Mutating a minibinder against a CesT family chaperone

The target was a CesT family type III secretion system chaperone from Castellaniella.

Target sequence: MKMSAENKDYENALKNLAAHVGVDEAALLRSGELTIDGVPVGLSLEPGTEAEPVIQVFCPVGMIPQDSADHVHRELLRANAFGVGTGGATFGVQKNTGRVVLAQRLKAESGAQALARTMRHLAGLAQIWQRQLGLQA

Starting binder sequence: NDYIDDLLDYLESLLKKQDDADFLRIIYNFLYELFKEAKEYKFTEEQKKRMKDLLKKFAEAYEKAKKKNQ

Predicted structure:
Amino acid sequence: MKMSAENKDYENALKNLAAHVGVDEAALLRSGELTIDGVPVGLSLEPGTEAEPVIQVFCPVGMIPQDSADHVHRELLRANAFGVGTGGATFGVQKNTGRVVLAQRLKAESGAQALARTMRHLAGLAQIWQRQLGLQA
Amino acid sequence: NDYIDDLLDYLESLLKKQDDADFLRIIYNFLYELFKEAKEYKFTEEQKKRMKDLLKKFAEAYEKAKKKNQ
């Protein structure tokens, strides 16, 4: 049974990413996070994919103001259902915080260029959607 | 369908509603990075042309919004 911290294919994907974007390898492996244009973008190994690792890429979009919650929830559902403005990602709401996140899945074997591209796209889309929906930081 | 067209539709819809220079700049930068990937990604010629047209429109909107705020 492999644990995510000891999955060599996942670790190699993050090492290659670190080299590709020019950041400290050990720091990236430890944090599982890169900041792109002020947006933290997280990485994790999807549970149950240890044989062919899938990377979850995710970043925060913001907090839903209480007085617009119905509108925001409808917009998030519409975007998910029709792929409007998500670029292949999916909106979610974190259970513990209620924070809106954008998430996308990528096979670890896709390579550092594809992974970095996905992270940049999510960071950019998160900024756009945060402003468009009026979400709080 | 290709999510790129849906993404471009979304960005275009934002153009009509915005006179916020900072927001327009954020959208422009995102679209510019996406357009740079056209050399590495197989976008159609129509998609590339659409991206160029949108970049021009967002740049013009940005400059107009910047002047109003100066």

All structures and binding effects described here came from computational prediction, not from laboratory measurement.

The first binder mutant, Lys36Phe + Glu37Lys + Ala38Gly, was predicted to bind less tightly than the starting design, which remained the parent sequence. In the loop after helix 2, Glu37 had touched the target's Arg117, formed a salt bridge with its Arg120 and hydrogen-bonded to its His121. None of the new residues made a steady contact, and the binder docked differently. Reversing a charge beside two arginines was a plausible cause, although it was not tested alone.

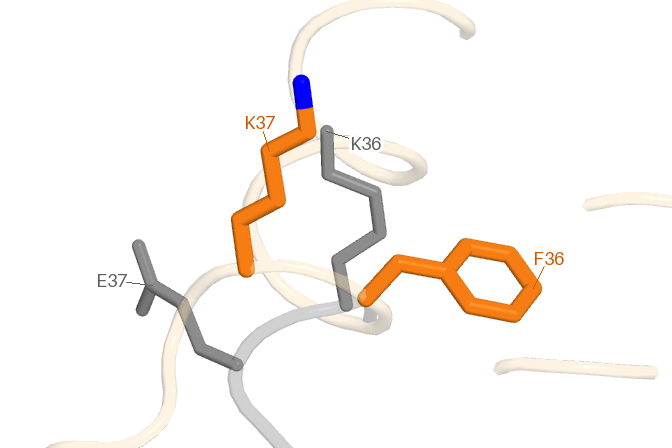
Glu37Lys and Lys36Phe, with the old binder overlaid on the new pose; close-ups show old side chains in gray, new ones in orange and target residues in blue, though none is near enough here. Each close-up shows one of several predicted models, with close polar atoms joined by dashes; only those that persist from model to model count as bonds in the text.

Per the model, Tyr10Phe + Ile26Leu moved binding upward, and this mutant became the parent sequence. On helix 1, Phe10 lost contact with the target's Val84 but kept Gly85, Ile128 and Trp129. On helix 2, Leu26 settled against target Gln127 and Ile128, which isoleucine had only grazed. Removing a hydroxyl from nonpolar surroundings or moving a side-chain branch could each have helped.

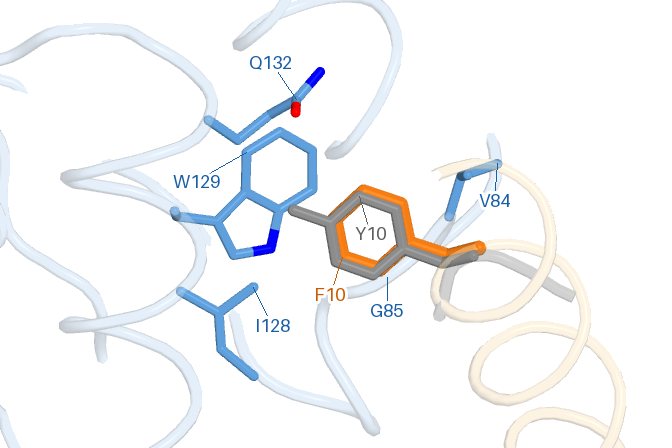
Tyr10Phe with target Val84, Gly85, Ile128, Trp129 and Gln132.

Against the parent sequence, Phe30Tyr + Glu33Met was predicted to be better, and both helix 2 mutations were kept. Tyr30 preserved the ring's packing against target His121, Gly124, Leu125 and Ile128 and added a hydrogen bond to His121. Met33 reached target Arg120 and His121, where glutamate had made no lasting contact. Either addition could explain the gain.

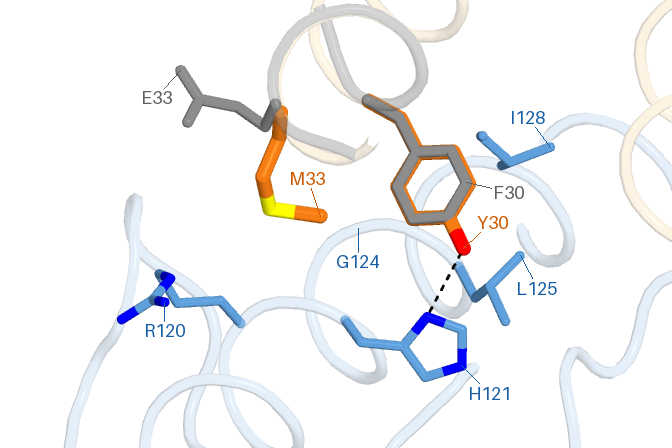
Phe30Tyr and Glu33Met with target Arg120, His121, Gly124, Leu125 and Ile128.

Glu37Asp + Tyr41Lys left predicted binding about as tight as before and was not adopted. In the binder's loop, the shorter Asp37 still touched target Arg117 but traded the Arg120 salt bridge for a hydrogen bond to His121. Lys41 replaced a ring resting on Arg117 with a nearby positive charge, at no evident net cost.

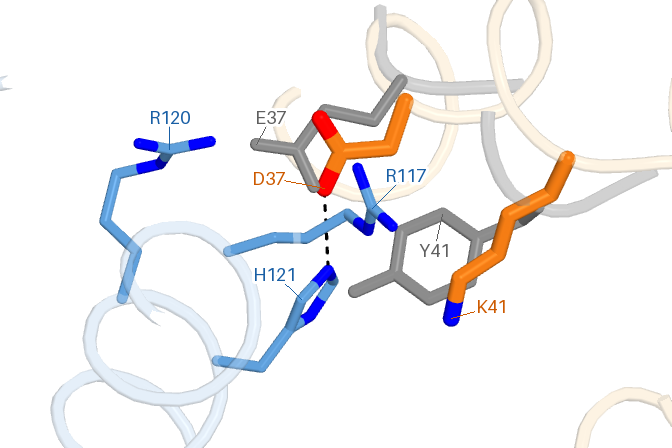
Glu37Asp and Tyr41Lys with target Arg117, Arg120 and His121.

Modelled binding fell sharply after Ile27Tyr + Glu40Ser. Ile27, on helix 2, had rested against target Ile128, while the loop's Glu40 had a hydrogen bond to target Gln113 and a salt bridge to Arg117. The mutant could not be placed reliably, so crowding by the larger tyrosine was only a guess.

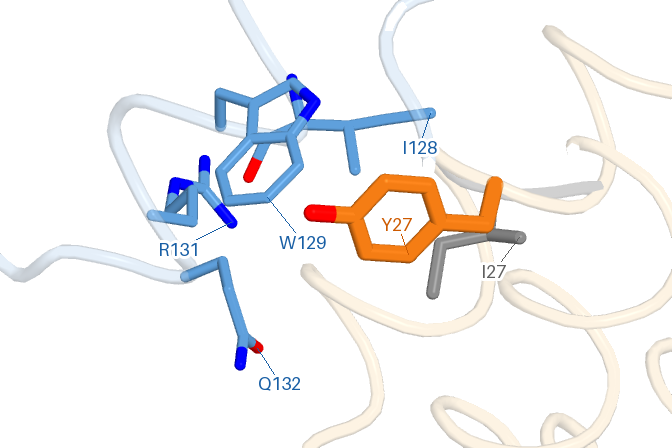
Ile27Tyr overlaid on the parent pose, with target Ile128, Trp129, Arg131 and Gln132.

Compared with the parent sequence, Tyr3Thr + Leu14Asp was computed to be far worse. On helix 1, Thr3 touched target Gly87 but no longer Gly88, and Asp14 replaced leucine's packing against target Gln132 with a hydrogen bond. That bond may not have repaid the lost packing and the cost of drawing a charge out of water.

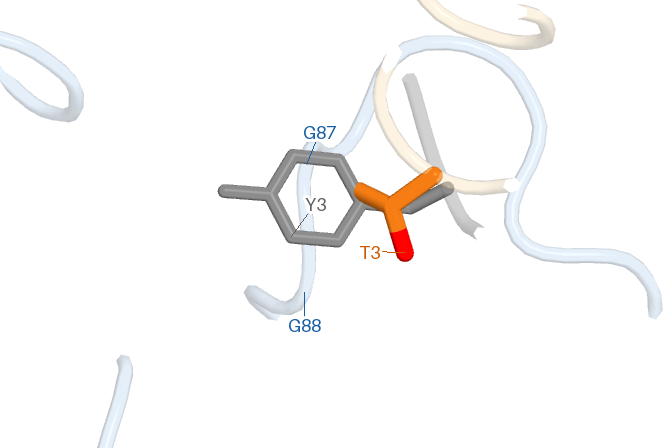
Tyr3Thr with target Gly87 and Gly88.

Tyr30Thr + Met33Gly + Tyr41His left the binder with a much weaker predicted hold, in a different pose. Thr30 lay against target Val84 and hydrogen-bonded to the Gly85 backbone, having left the helical surface from His121 to Ile128. Gly33 and His41 made no stable contacts. Stripping three side chains from the target helix together probably removed what had positioned the binder.

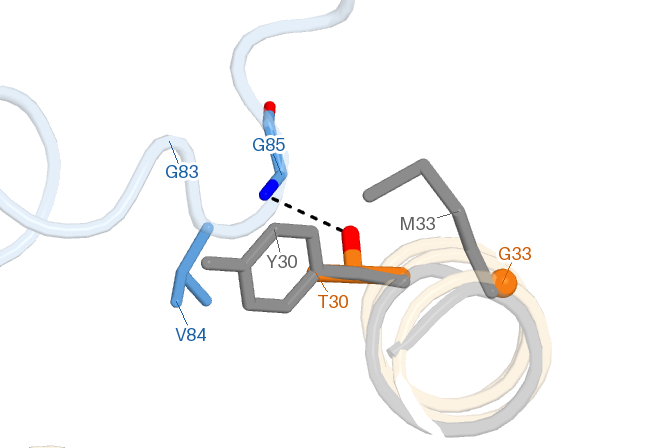
Tyr30Thr and Met33Gly, with the old binder overlaid on the new pose beside target Gly83, Val84 and Gly85.

Per the model, Asp20Lys + Leu26Gly sent binding steeply downward. Gly26 had no side chain to cover target Gln127 and Ile128, and glycine also tends to destabilize helices. Lys20, in the loop before helix 2, lost aspartate's marginal contact with target Arg131. A new salt bridge from binder Asp22 to that arginine apparently could not compensate.

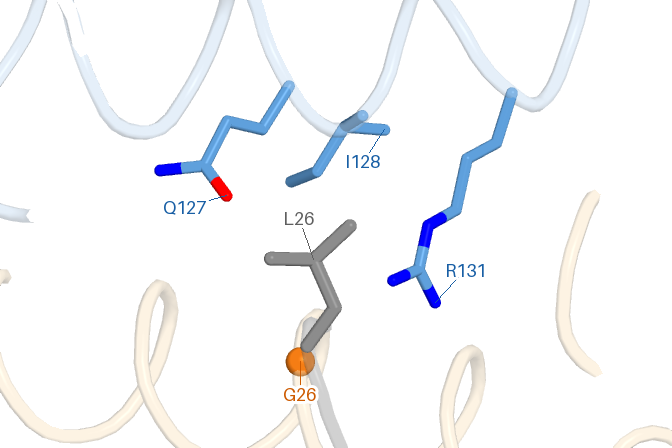
Leu26Gly with target Gln127, Ile128 and Arg131.

Set against the parent sequence, Leu7Tyr + Tyr41Glu was predicted to be far worse. Leu7, on helix 1, had touched target Gly85; tyrosine also reached Thr86, Gly87 and Leu125 and hydrogen-bonded to the Gly87 backbone. Glu41 exchanged ring packing for a salt bridge with target Arg117. These seemingly favorable contacts did not explain the result.

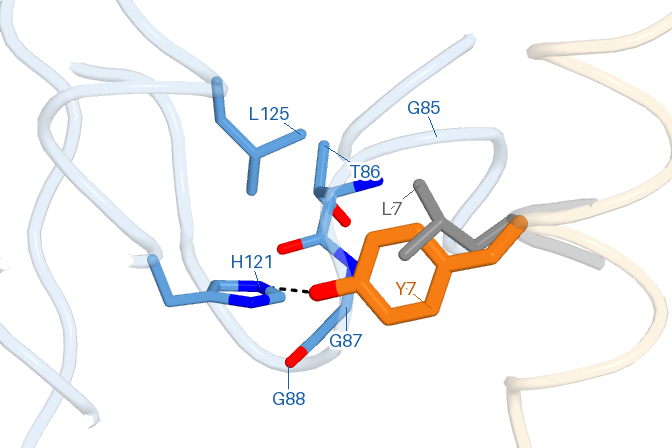
Leu7Tyr with target Gly85, Thr86, Gly87 and Leu125.

Leu7Gln + Phe23Trp was expected to leave the binder attached much less tightly. Gln7 hydrogen-bonded to the target backbone at Gly85 and Thr86. On helix 2, Trp23 kept phenylalanine's contacts with target Ile128 and Arg131, adding Gln132 and a bond to the Ile128 backbone. However, binder Leu14 came off Gln132 and Leu26 came off Ile128, suggesting that the larger ring displaced its neighbors.

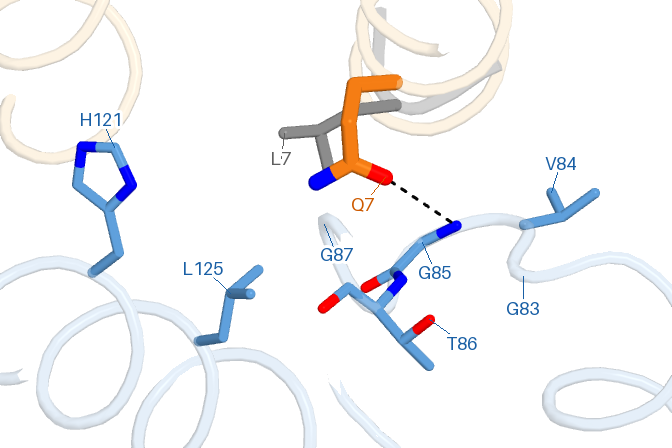
Leu7Gln with the target loop from Gly83 to Gly87, plus His121 and Leu125.

Computed binding dropped far below that of the parent sequence after Leu34Glu + Glu40Lys. On helix 2, Leu34 had only brushed target His121, whereas Glu34 hydrogen-bonded to it and paired with Arg117. Lys40 still touched target Gln113 but lost glutamate's hydrogen bond and salt bridge. Placing lysine near an arginine, or sacrificing a leucine that perhaps supported the fold, may have outweighed the new bonds.

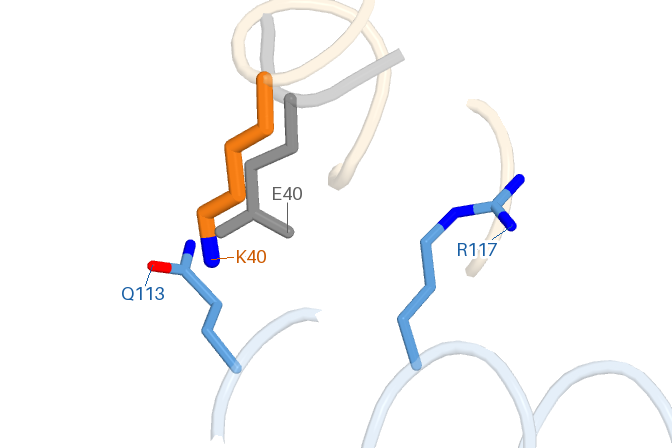
Glu40Lys with target Gln113 and Arg117.

Tyr3Pro + Lys42Gly + Lys48Val was predicted to be better than the parent sequence and replaced it. Pro3 only skimmed target Gly87 and Gly88, where tyrosine had packed, and neither loop position 42 nor helix 3 position 48 held the target before or after. Elsewhere, binder Leu7 gained Gly87 and Tyr41 gained a hydrogen bond to the target's Arg117 backbone, while Glu40 lost its hydrogen bond and salt bridge. The benefit may have been indirect, since proline can suit the start of a helix and glycine lets a loop turn more freely.

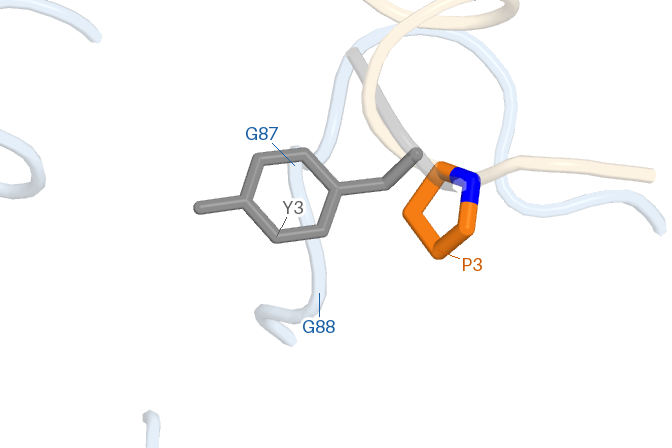
Tyr3Pro with target Gly87 and Gly88.

Ile27Met + Tyr41Arg left predicted binding weaker than in the new parent sequence. Met27 touched target Ile128 as isoleucine had. Arg41 still lay against target Arg117 and bonded to His121, but lost the backbone hydrogen bond and brought like charges together. Because lysine had been tolerated there alongside Asp37, repulsion alone was an incomplete explanation.

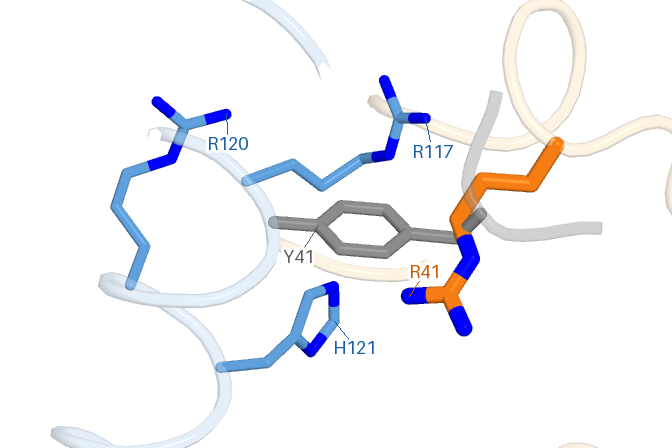
Tyr41Arg with target Arg117, Arg120 and His121.

In the model, binding declined steeply after Phe10Met + Phe23Asp. Met10 kept target Gly85 and Trp129 but lost Ile128 and Gln132. Asp23 formed a salt bridge with target Arg131 but also lost Ile128. Taking two aromatic rings off this hydrophobic residue probably cost more than polar contacts could return.

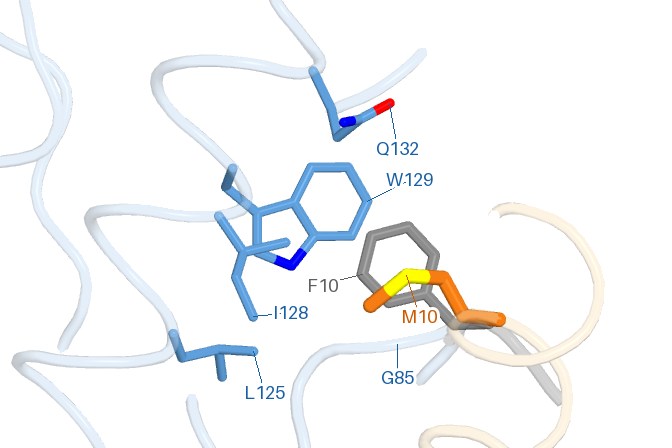
Phe10Met with target Gly85, Leu125, Ile128, Trp129 and Gln132.

Relative to the parent sequence, Tyr30Phe + Tyr41Ala was computed to be far worse, and no dependable docking emerged. The mutations removed the hydroxyl from the residue bonded to target His121 and the whole ring that lay along Arg117. The starting design had docked with Phe30, which cast suspicion on Ala41 without isolating it.

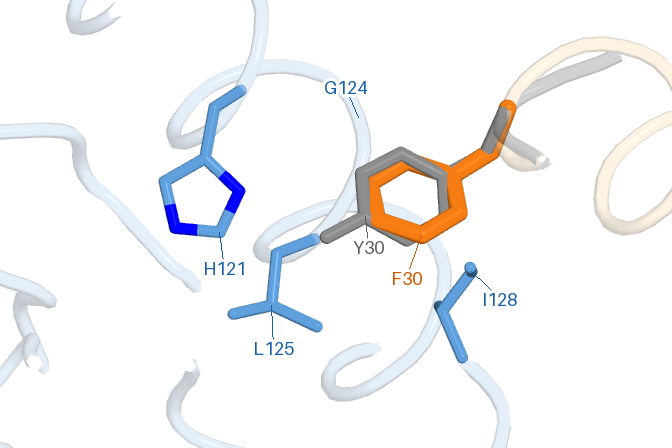
Tyr30Phe overlaid on the parent pose, with target His121, Gly124, Leu125 and Ile128.

Phe10Trp + Phe23Leu + Ile27Leu left the binder far less tightly bound in the prediction. Trp10 spread onto target Val84 and Leu125 and left Gln132, while both leucines kept their predecessors' partners. Farther away, binder Glu40 lost its packing against target Arg117 and Tyr41 lost its backbone hydrogen bond. Redistributing hydrophobic bulk may thus have disturbed the edge of the interface.

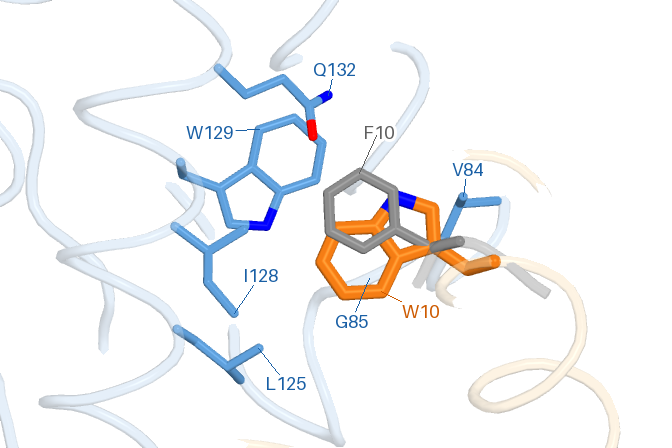
Phe10Trp with target Val84, Gly85, Leu125, Ile128, Trp129 and Gln132.

Per the model, Phe10Tyr + Glu37Asp moved binding far downward. Tyr10 hydrogen-bonded to target Gln132 but came off Ile128, and Asp37 lost glutamate's contacts with target Arg117 and Arg120. Asp37 had kept a foothold in an earlier mutant, so its effect probably depended on the surrounding sequence.

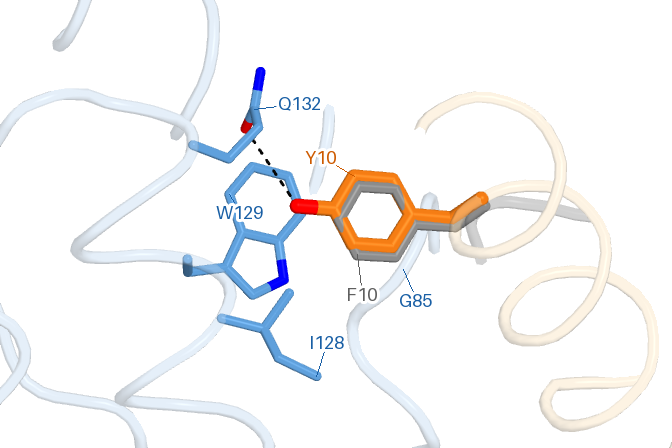
Phe10Tyr with target Gly85, Ile128, Trp129 and Gln132.

Against the parent sequence, Leu7Tyr + Phe10Met was predicted to be far worse. Leu7 had covered target Gly85 and Gly87, and Phe10 had bridged that loop and the target helix. The mutant's placement was too uncertain to interpret, though each mutation had already appeared in another pair that fared much worse than its parent.

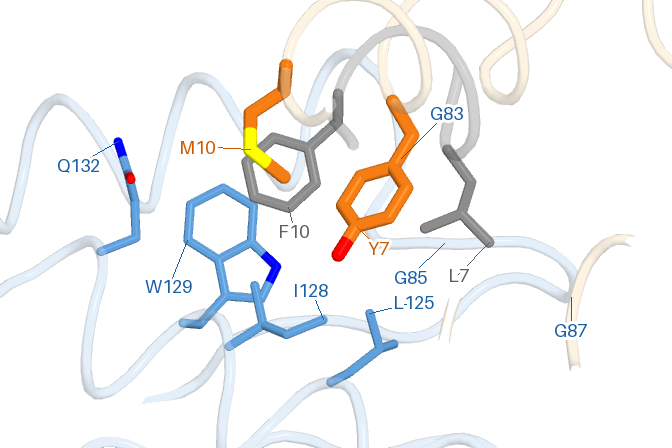
Leu7Tyr and Phe10Met with target Gly85, Gly87, Leu125, Ile128 and Trp129.

The best design carried Tyr3Pro + Tyr10Phe + Ile26Leu + Phe30Tyr + Glu33Met + Lys42Gly + Lys48Val. It was predicted to bind far better than the starting design, with a confidently modelled interface.

Final binder sequence: NDPIDDLLDFLESLLKKQDDADFLRLIYNYLYMLFKEAKEYGFTEEQVKRMKDLLKKFAEAYEKAKKKNQ

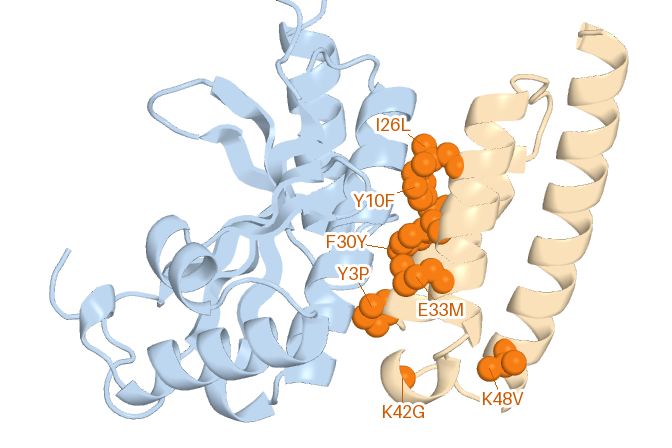
The final complex, with the target in pale blue, the binder in pale orange and side chains that differ from the start as orange spheres.

The predictions favored a hydrophobic cluster around target Ile128, with phenylalanine at binder positions 10 and 23, leucine at 26 and isoleucine at 27, flanked by Leu7 on the target's glycine-rich loop and Leu14 on its Gln132. Along the target helix, they favored Tyr30 for packing and hydrogen bonding at His121, Met33 against Arg120, acidic Glu37 and Glu40 beside the arginines, and Tyr41 along Arg117.

They disfavored mutants that enlarged positions 7, 23 or 27, cut back 26, 30 or 41 to small residues, made the acidic loop positions basic, or traded nonpolar packing at 14 or 23 for charge. Because mutations always came in groups, these preferences remained inferences, but extra hydrogen bonds and salt bridges repeatedly failed to rescue predicted binding when packing was lost.